How does a protein take hold of a surface where acidic side chains, which like to stay in water, lie beside nonpolar patches of proline, alanine and leucine? A binder has to cover the nonpolar parts without stranding the charges. That is the problem at this site on a Streptomyces acyl-homoserine-lactone synthase, and our binder is a nanobody. All the structures and binding effects here are computed, and none is measured.

Here is the target: MTSFAAQDCTVLAGRAGDPCLAPALLEDMFRLRYEIFHRRLGWAVDVSNGRERDEFDDLDPAYAIAVHRPSNAVVGCVRLLPTAGPNMLSDVPAFQPALRGRPAPRSPHVWEASRFAIDPRVRHGPAGTPRPHLNPRGFQAVPRALLAAVGDYAADRGVDELVGLSGVTVEAMFHASGIPTTRIGDPPCRIGSVLCTAYSFAVADLVALANRVPHTATSAESIVTDVLAEAPS

And here is the starting nanobody, our first lead: EVQLVESGGGLVQPGGSLTLSCAASGFTSSNYVDAWYRQAPGKKRELVAAINTKGKELYMDSVKGRFTISRDNAKNSVYLQMNSLRAEDTAVYYCARFDFDDDTKLSWGQGTLVTVSS

The two are predicted to dock like this:
């Protein structure tokens, strides 16, 4: 198993067709999503051989993609859709219980984040063994870099808030990584086999991530998870 | 400024068909999504179908197999063909355009009423 040092990662943000998001990079992102959401979680299968896509990918979303510079491997991603337009949290009926009766956001200043995935090899040293003394915050650094870049991209476009739905273990990973969230709906609800919550990020908090050490850095290893889940489609 | 004007609404019996049209004007973007939403009395506005500039279509489960969204680029128009109509399809139908090139602008039409009744 090849491990990746998180400090060697660069994040690219944009839409399909932007020069910074080459088609090959997007294909590698869809393969990472296949590994996380299909192989590990048993969700939808892309008929294009080893890729995970859904109809929301055809709505011209933005993506943020973390790339390990030495290897050019895609090690993290997230999809962004405006809540003013069609998006999963607002428009997929199976997700409505997670809102606990609150209206889904619909605003040009709020985007939805979905399909958040981190390559499991970010968390492990060579041969799959953790190396806490070499990179004890490696697990935290890629999510922080990814969401900091999302914050910059969204802020440049007048967005104040991101919302999303994911399993509670992903929420726990955000907190262990020092990424503040606020639940939209509480308590969590079961969607398929996954206990899920809807939550928000303040974009200003995401922009600030680039200059901060995680608050709970010494407890990060106690929240180790292979689960990078979104609700079943 | 983008303007969207819906037409084609009316009264139709269950099992019938209707075609909604949405004429768009005043936009310069090449990167957008057109959608139909609907709002029944006392309910929240809900997505029905969407189409991107490459002709890729999305349908919500409640209308799959019955409704077809399409676009005519020469007329700058978007259509919703509604077949096998049911009483629960009664709503005001809105055309919307989500422009992604600059500031993610959202434009709505005024709506057209569809009533499905015996």
């Amino acid at each position: 198993m090849t491990s990746f040092a998180a400090q060697d990662c660069t994040v690219l943000a944009g839409r399909a067709g932007d020069p910074c998001l080459a088609p090959a990079l997007l294909e590698d992102m869809f393969r990472l999503r296949y590994e996380i959401f299909h192989r590990r979680l048993g969700w939808a299968v892309d008929v294009s051989n080893g890729r995970e896509r859904d109809e929301f990918d055809d709505l011209d979303p933005a993506y943020a993609i973390a790339v390990h510079r030495p290897s050019n491997a895609v090690v993290g991603c997230v999809r962004l859709l405006p809540t003013a337009g069609p998006n999963m949290l607002s428009d997929v009926p199976a997700f409505q219980p997670a809102l606990r009766g609150r209206p889904a956001p619909r605003s040009p200043h709020v985007w939805e984040a979905s399909r958040f995935a981190i390559d499991p090899r970010v968390r492990h040293g060579p041969a799959g063994t953790p190396r806490p003394h070499l990179n004890p915050r490696g697990f935290q650094a890629v999510p922080r870099a990814l969401l900091a870049a999302v914050g910059d991209y969204a802020a440049d476009r007048g967005v104040d808030e991101l919302v999303g739905l994911s399993g509670v273990t992903v929420e726990a990973m955000f907190h262990a990584s020092g990424i503040p969230t606020t639940r939209i709906g509480d308590p969590p609800c079961r969607i398929g086999s996954v206990l899920c919550t809807a939550y928000s990020f303040a974009v200003a908090d995401l922009v600030a991530l680039a200059n901060r050490v995680p608050h709970t850095a010494t407890s990060a290893e106690s929240i180790v998870t292979d689960v990078l889940a979104e609700a079943p489609s | 400024e983008v303007q969207l004007v819906e037409s084609g609404g009316g009264l139709v019996q269950p099992g019938g068909s209707l075609t909604l049209s949405c004429a768009a004007s005043g936009f310069t973007s090449s990167n957008y999504v057109d959608a139909w939403y609907r709002q029944a009395p006392g309910k929240k506005r809900e997505l029905v179908a969407a189409i991107n500039t490459k002709g890729k279509e999305l349908y919500m489960d409640s209308v799959k197999g019955r409704f077809t969204i399409s676009r005519d680029n020469a007329k700058n128009s978007v259509y919703l063909q509604m077949n096998s109509l049911r009483a629960e399809d009664t709503a005001v139908y809105y055309c919307a355009r989500f422009d992604f090139d600059d500031d993610t602008k959202l434009s709505w039409g005024q709506g057209t009423l569809v009533t499905v009744s015996s």

Numbering runs sequentially along each chain, with no antibody scheme. Residues are the nanobody's unless I call them the target's, and each mutant is built on the current lead.

Between the current lead and Leu58→Asp/Leu106→Gly, the better predicted binder is the lead. Leu58, in CDR2, rests against target Glu55, Phe56 and Leu59, and Leu106, in CDR3, against target Ala84. The mutant cannot be placed reliably, but it plausibly loses nonpolar contact and brings an acid near a glutamate.

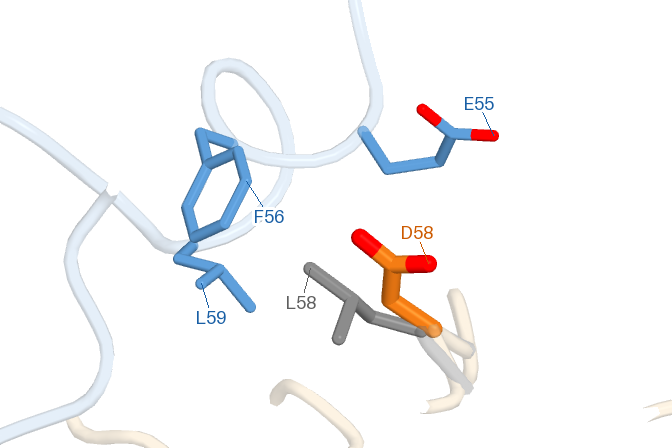
Leu58→Asp on the earlier pose, old side chain gray and new orange, with target Glu55, Phe56 and Leu59 in blue. In every panel, a dashed line is a polar contact in that particular model; a bond that most other predictions lack is treated as absent in the text.

For Asn31→Tyr/Ala50→Trp, the prediction is a loss in affinity. Asn31 in CDR1 hydrogen-bonds to target Asp60, while Ala50 in CDR2 grazes target Leu59 and Pro86. No dependable pose emerges, so crowding by the larger rings is only a guess.

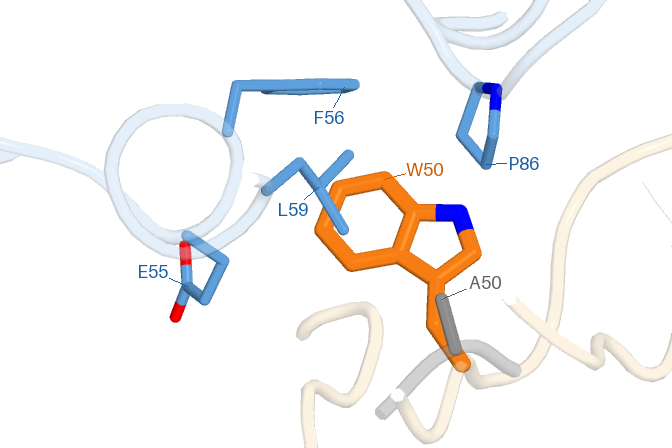
Ala50→Trp, with target Glu55, Phe56, Leu59 and Pro86.

In the Lys105→Trp mutant, predicted recognition of the target is greatly improved. The CDR3 lysine has no stable partner, whereas tryptophan lies against target Ala84, Arg106, Ser107 and Pro108. Its broad ring probably suits the flat faces of proline and arginine. Elsewhere, Tyr37 gains a hydrogen bond to target Asp91, and the Tyr59 backbone one to target Glu55, though Leu47 leaves target Pro86. This becomes the current lead.

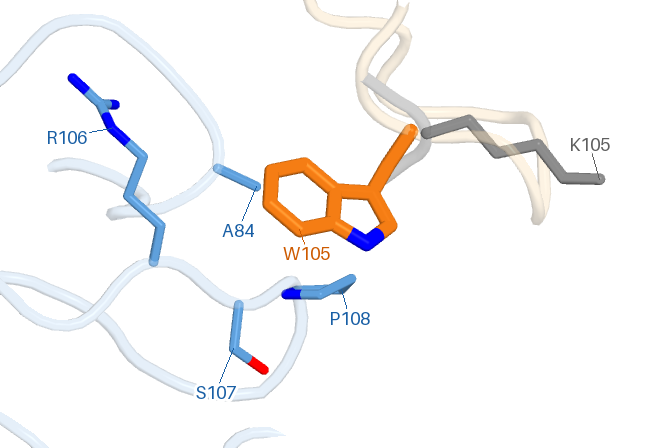
Lys105→Trp on the new pose, with target Ala84, Arg106, Ser107 and Pro108.

With Leu58→Tyr/Trp105→Arg in place, the target is expected to be engaged far worse. Both nonpolar contacts are altered, and there is no trustworthy pose. Tyrosine may be too bulky beside target Phe56, and arginine may be repelled by target Arg106.

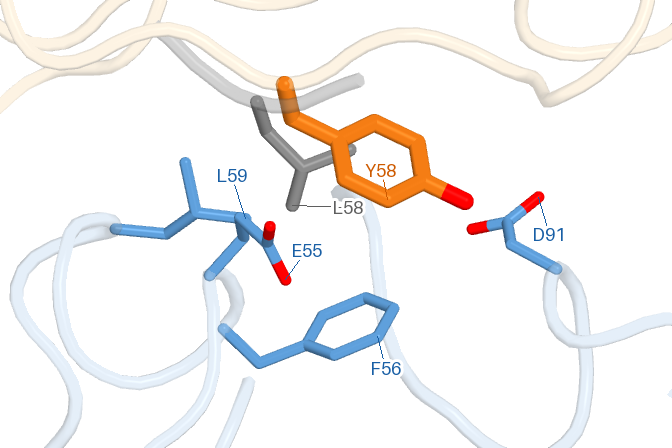
Leu58→Tyr, with target Glu55, Phe56, Leu59 and Asp91.

Tyr59→Arg/Phe98→Gln is worth a look, because it severely impairs modelled binding. Phe98 in CDR3 covers target Ala84, Gly85, Pro86 and Arg106, and glutamine keeps only the glycine. Position 59 in CDR2 loses its backbone bond, the nanobody shifts, and Trp105 gives up much of its contact. The phenyl ring may help seat CDR3, though either substitution could be responsible.

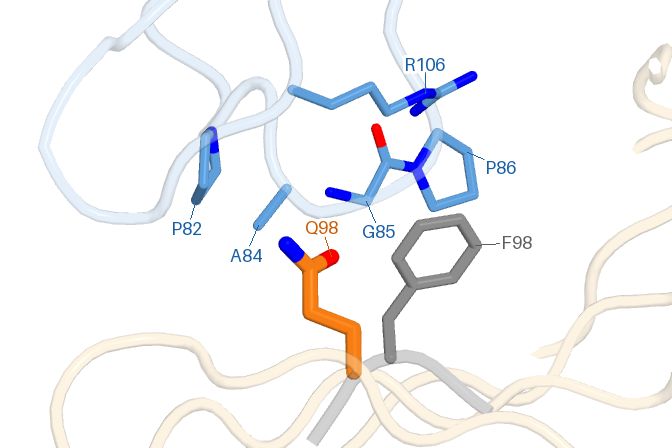
Phe98→Gln, with target Pro82, Ala84, Gly85, Pro86 and Arg106.

For Val33→Ile/Glu57→His, the computed binding outlook is positive. In CDR1, valine touches target Pro86, and the longer isoleucine reaches target Leu59 too. Position 57 in CDR2 stays peripheral, but sheds a negative charge near target Glu55 and Asp58. Either could help, and both pass into the current lead.

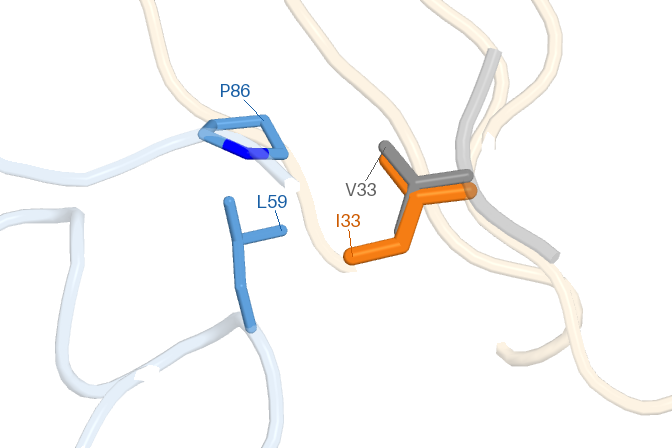
Val33→Ile, with target Leu59 and Pro86.

Of Lys56→Asn/Trp105→Ser and the current lead, the lead is predicted to bind better. In CDR2, Asn56 keeps lysine's contact with target Asp58 and adds a hydrogen bond to its backbone. Serine, however, keeps none of tryptophan's contacts, which probably outweighs that bond.

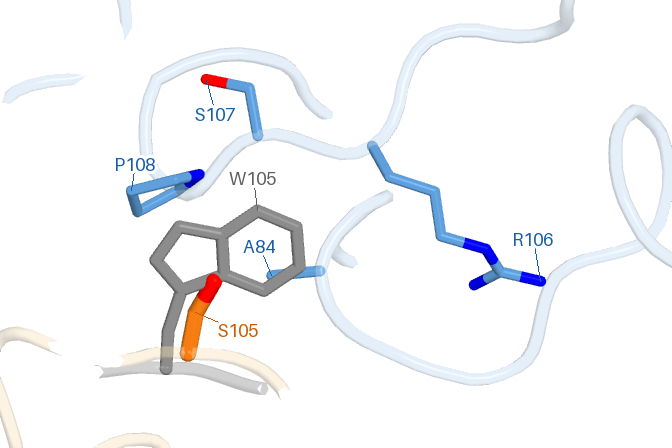
Trp105→Ser, with target Ala84, Arg106, Ser107 and Pro108.

Lys56→Ser/Leu58→Trp gives a large loss in computed affinity. A short side chain replaces the lysine on target Asp58, and a very large one replaces the leucine on target Phe56. Without a credible pose, we cannot see how either settles.

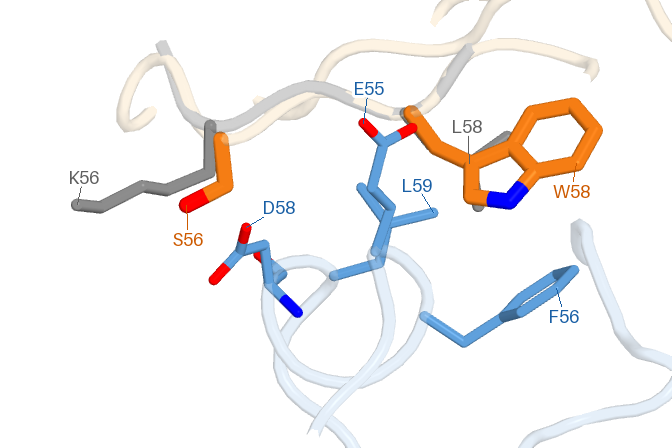
Lys56→Ser/Leu58→Trp on the earlier pose, with target Glu55, Phe56, Asp58 and Leu59.

In Lys56→Gln/Tyr59→Leu, predicted recognition about equals that of the current lead, which stays. Glutamine only brushes target Asp58, position 59 loses its backbone bond, and Asp61 nears the like charge of target Glu55. Leu47 regains target Pro86, so perhaps the changes offset one another.

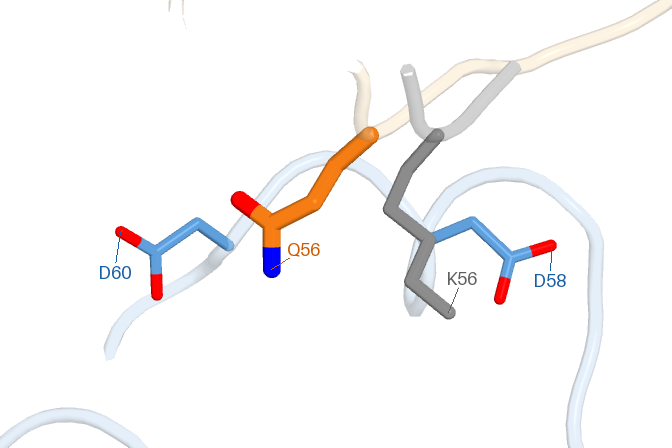
Lys56→Gln, with target Asp58 and Asp60.

With Asn52→Phe/Leu58→Val, modelled engagement is far worse, and the pose is uncertain. In the lead, Asn52 of CDR2 skims target Asp58 and Leu59. Phenylalanine may not fit there, or valine may fall short of the surface that Leu58 covers.

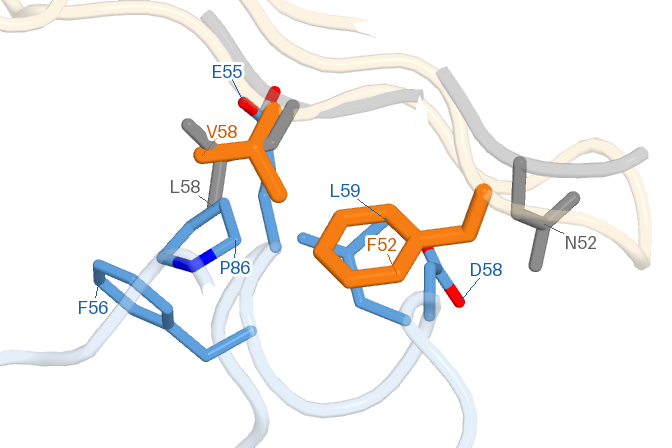
Asn52→Phe/Leu58→Val on the earlier pose, with target Glu55, Phe56, Asp58, Leu59 and Pro86.

Leu58→Trp deserves attention, because by itself it sharply impairs predicted binding. No reliable pose remains, but this time the cause is isolated. Tryptophan is hydrophobic too, so the patch at target Glu55, Phe56 and Leu59 seems to select for leucine's size and shape.

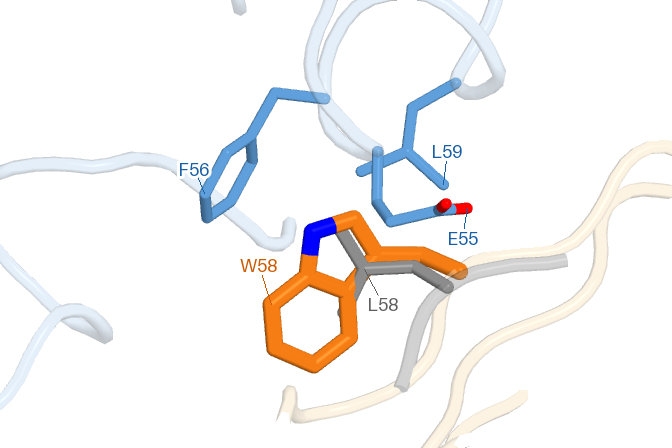
Leu58→Trp, with target Glu55, Phe56 and Leu59.

For Lys56→Tyr/Trp105→Phe, the computed binding outlook is negative. Position 56 moves from target Asp58 to target Asp60, while phenylalanine meets the same residues as tryptophan. A smaller ring might cover them less fully, but the contacts do not settle it.

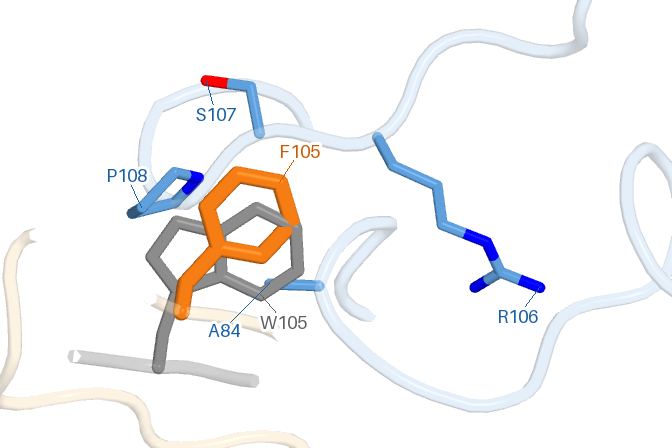
Trp105→Phe, with target Ala84, Arg106, Ser107 and Pro108.

Set Lys56→Tyr alone against the current lead, and the better predicted binder is the lead. Both side chains lean on target Asp58, so contacts offer little explanation, although a ring may suit this acidic edge poorly. Notice that we therefore cannot pin the previous loss on Phe105.

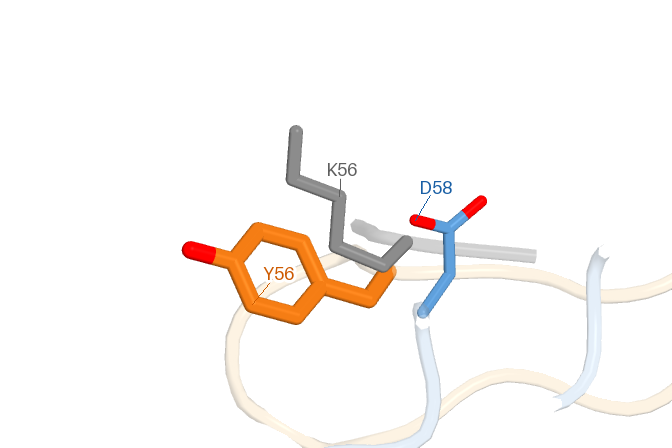
Lys56→Tyr, with target Asp58.

Lys56→Asn/Thr104→Asp gives a gain in predicted affinity. Asparagine again adds a bond to the backbone of target Asp58, now with Trp105 present. Position 104 in CDR3 has no lasting contact before or after. The bond is a tempting explanation, but neither substitution is tested alone. Both join the current lead.

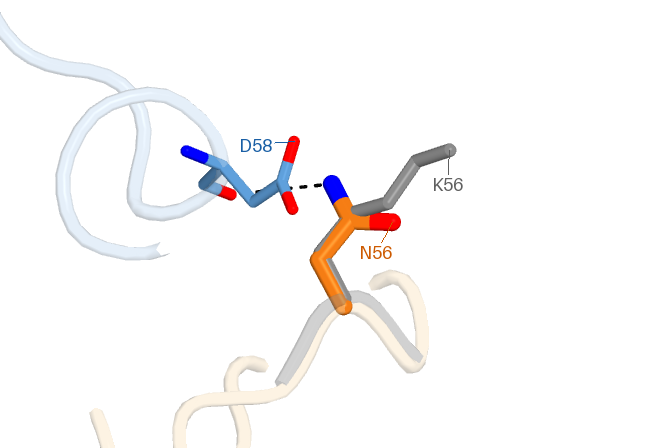
Lys56→Asn, with target Asp58.

In Asn52→Arg/Phe98→Gln, expected recognition is far poorer, with no convincing pose. In the lead, Asn52 bonds to the backbone of target Asp58, and Phe98 covers the target loop around Gly85. Arginine may be too long for the first job and glutamine too polar for the second.

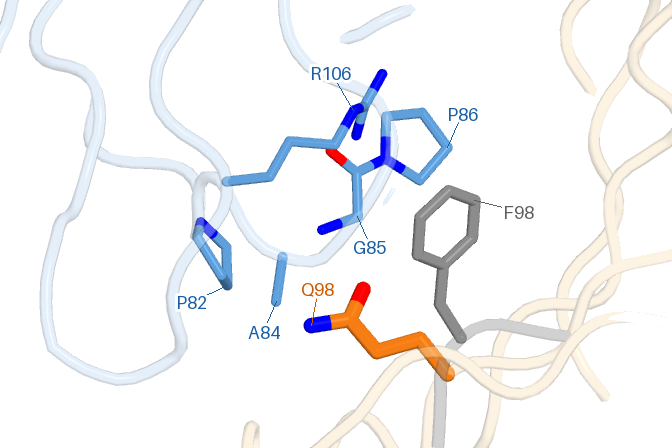
Phe98→Gln, with target Pro82, Ala84, Gly85, Pro86 and Arg106.

With Lys54→Arg/His57→Lys in place, the target is predicted to be engaged worse. In CDR2, arginine turns a glancing contact with target Asp60 into a salt bridge, while position 57 remains marginal. But Asn52 and Tyr59 lose their hydrogen bonds to the target, which may cost more than the bridge returns.

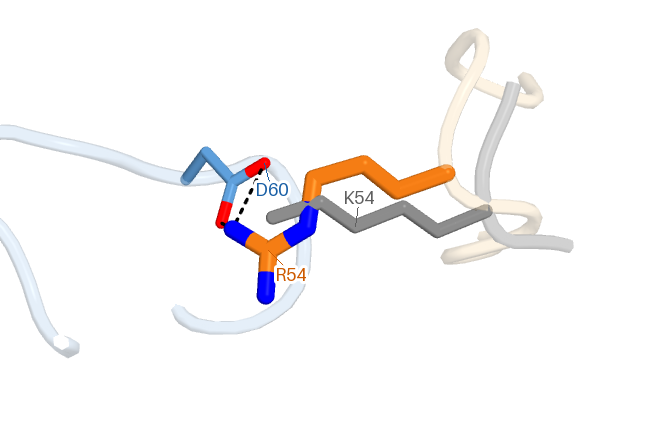
Lys54→Arg, with target Asp60.

So the best design carries Val33→Ile/Lys56→Asn/Glu57→His/Thr104→Asp/Lys105→Trp. It has a confidently modelled interface and is predicted to bind far better than the start.

Here is its sequence: EVQLVESGGGLVQPGGSLTLSCAASGFTSSNYIDAWYRQAPGKKRELVAAINTKGNHLYMDSVKGRFTISRDNAKNSVYLQMNSLRAEDTAVYYCARFDFDDDDWLSWGQGTLVTVSS

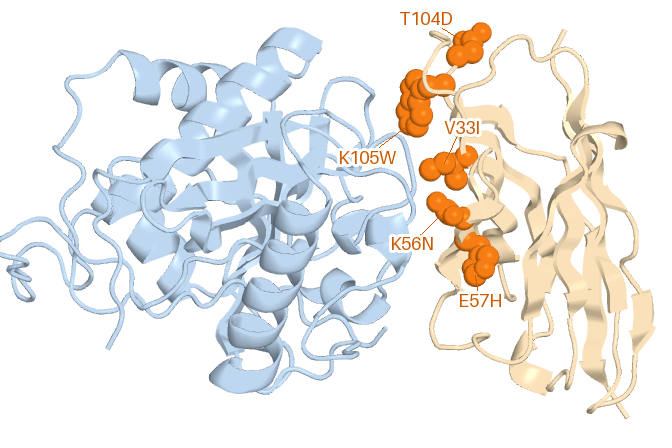
The final complex, target pale blue and nanobody pale orange, with side chains that differ from the start as orange spheres.

What, then, does this target want? The predictions favor a broad aromatic ring at 105, against target Ala84, Arg106 and Pro108, and leucine at 58, against target Glu55, Phe56 and Leu59. Single substitutions support both. Paired substitutions suggest phenylalanine at 98 and isoleucine at 33, each touching target Pro86.

Around that core, they favor compact, neutral hydrogen bonders, with Asn52 and Asn56 reaching the backbone of target Asp58. The framework takes part too, Tyr37 bonding to target Asp91 and Arg106, and Lys64 pairing with target Glu55. They argue against bulky rings at 56 or 58, against polar replacements at 98 or 105, and against assuming that an acidic surface will reward more positive charge.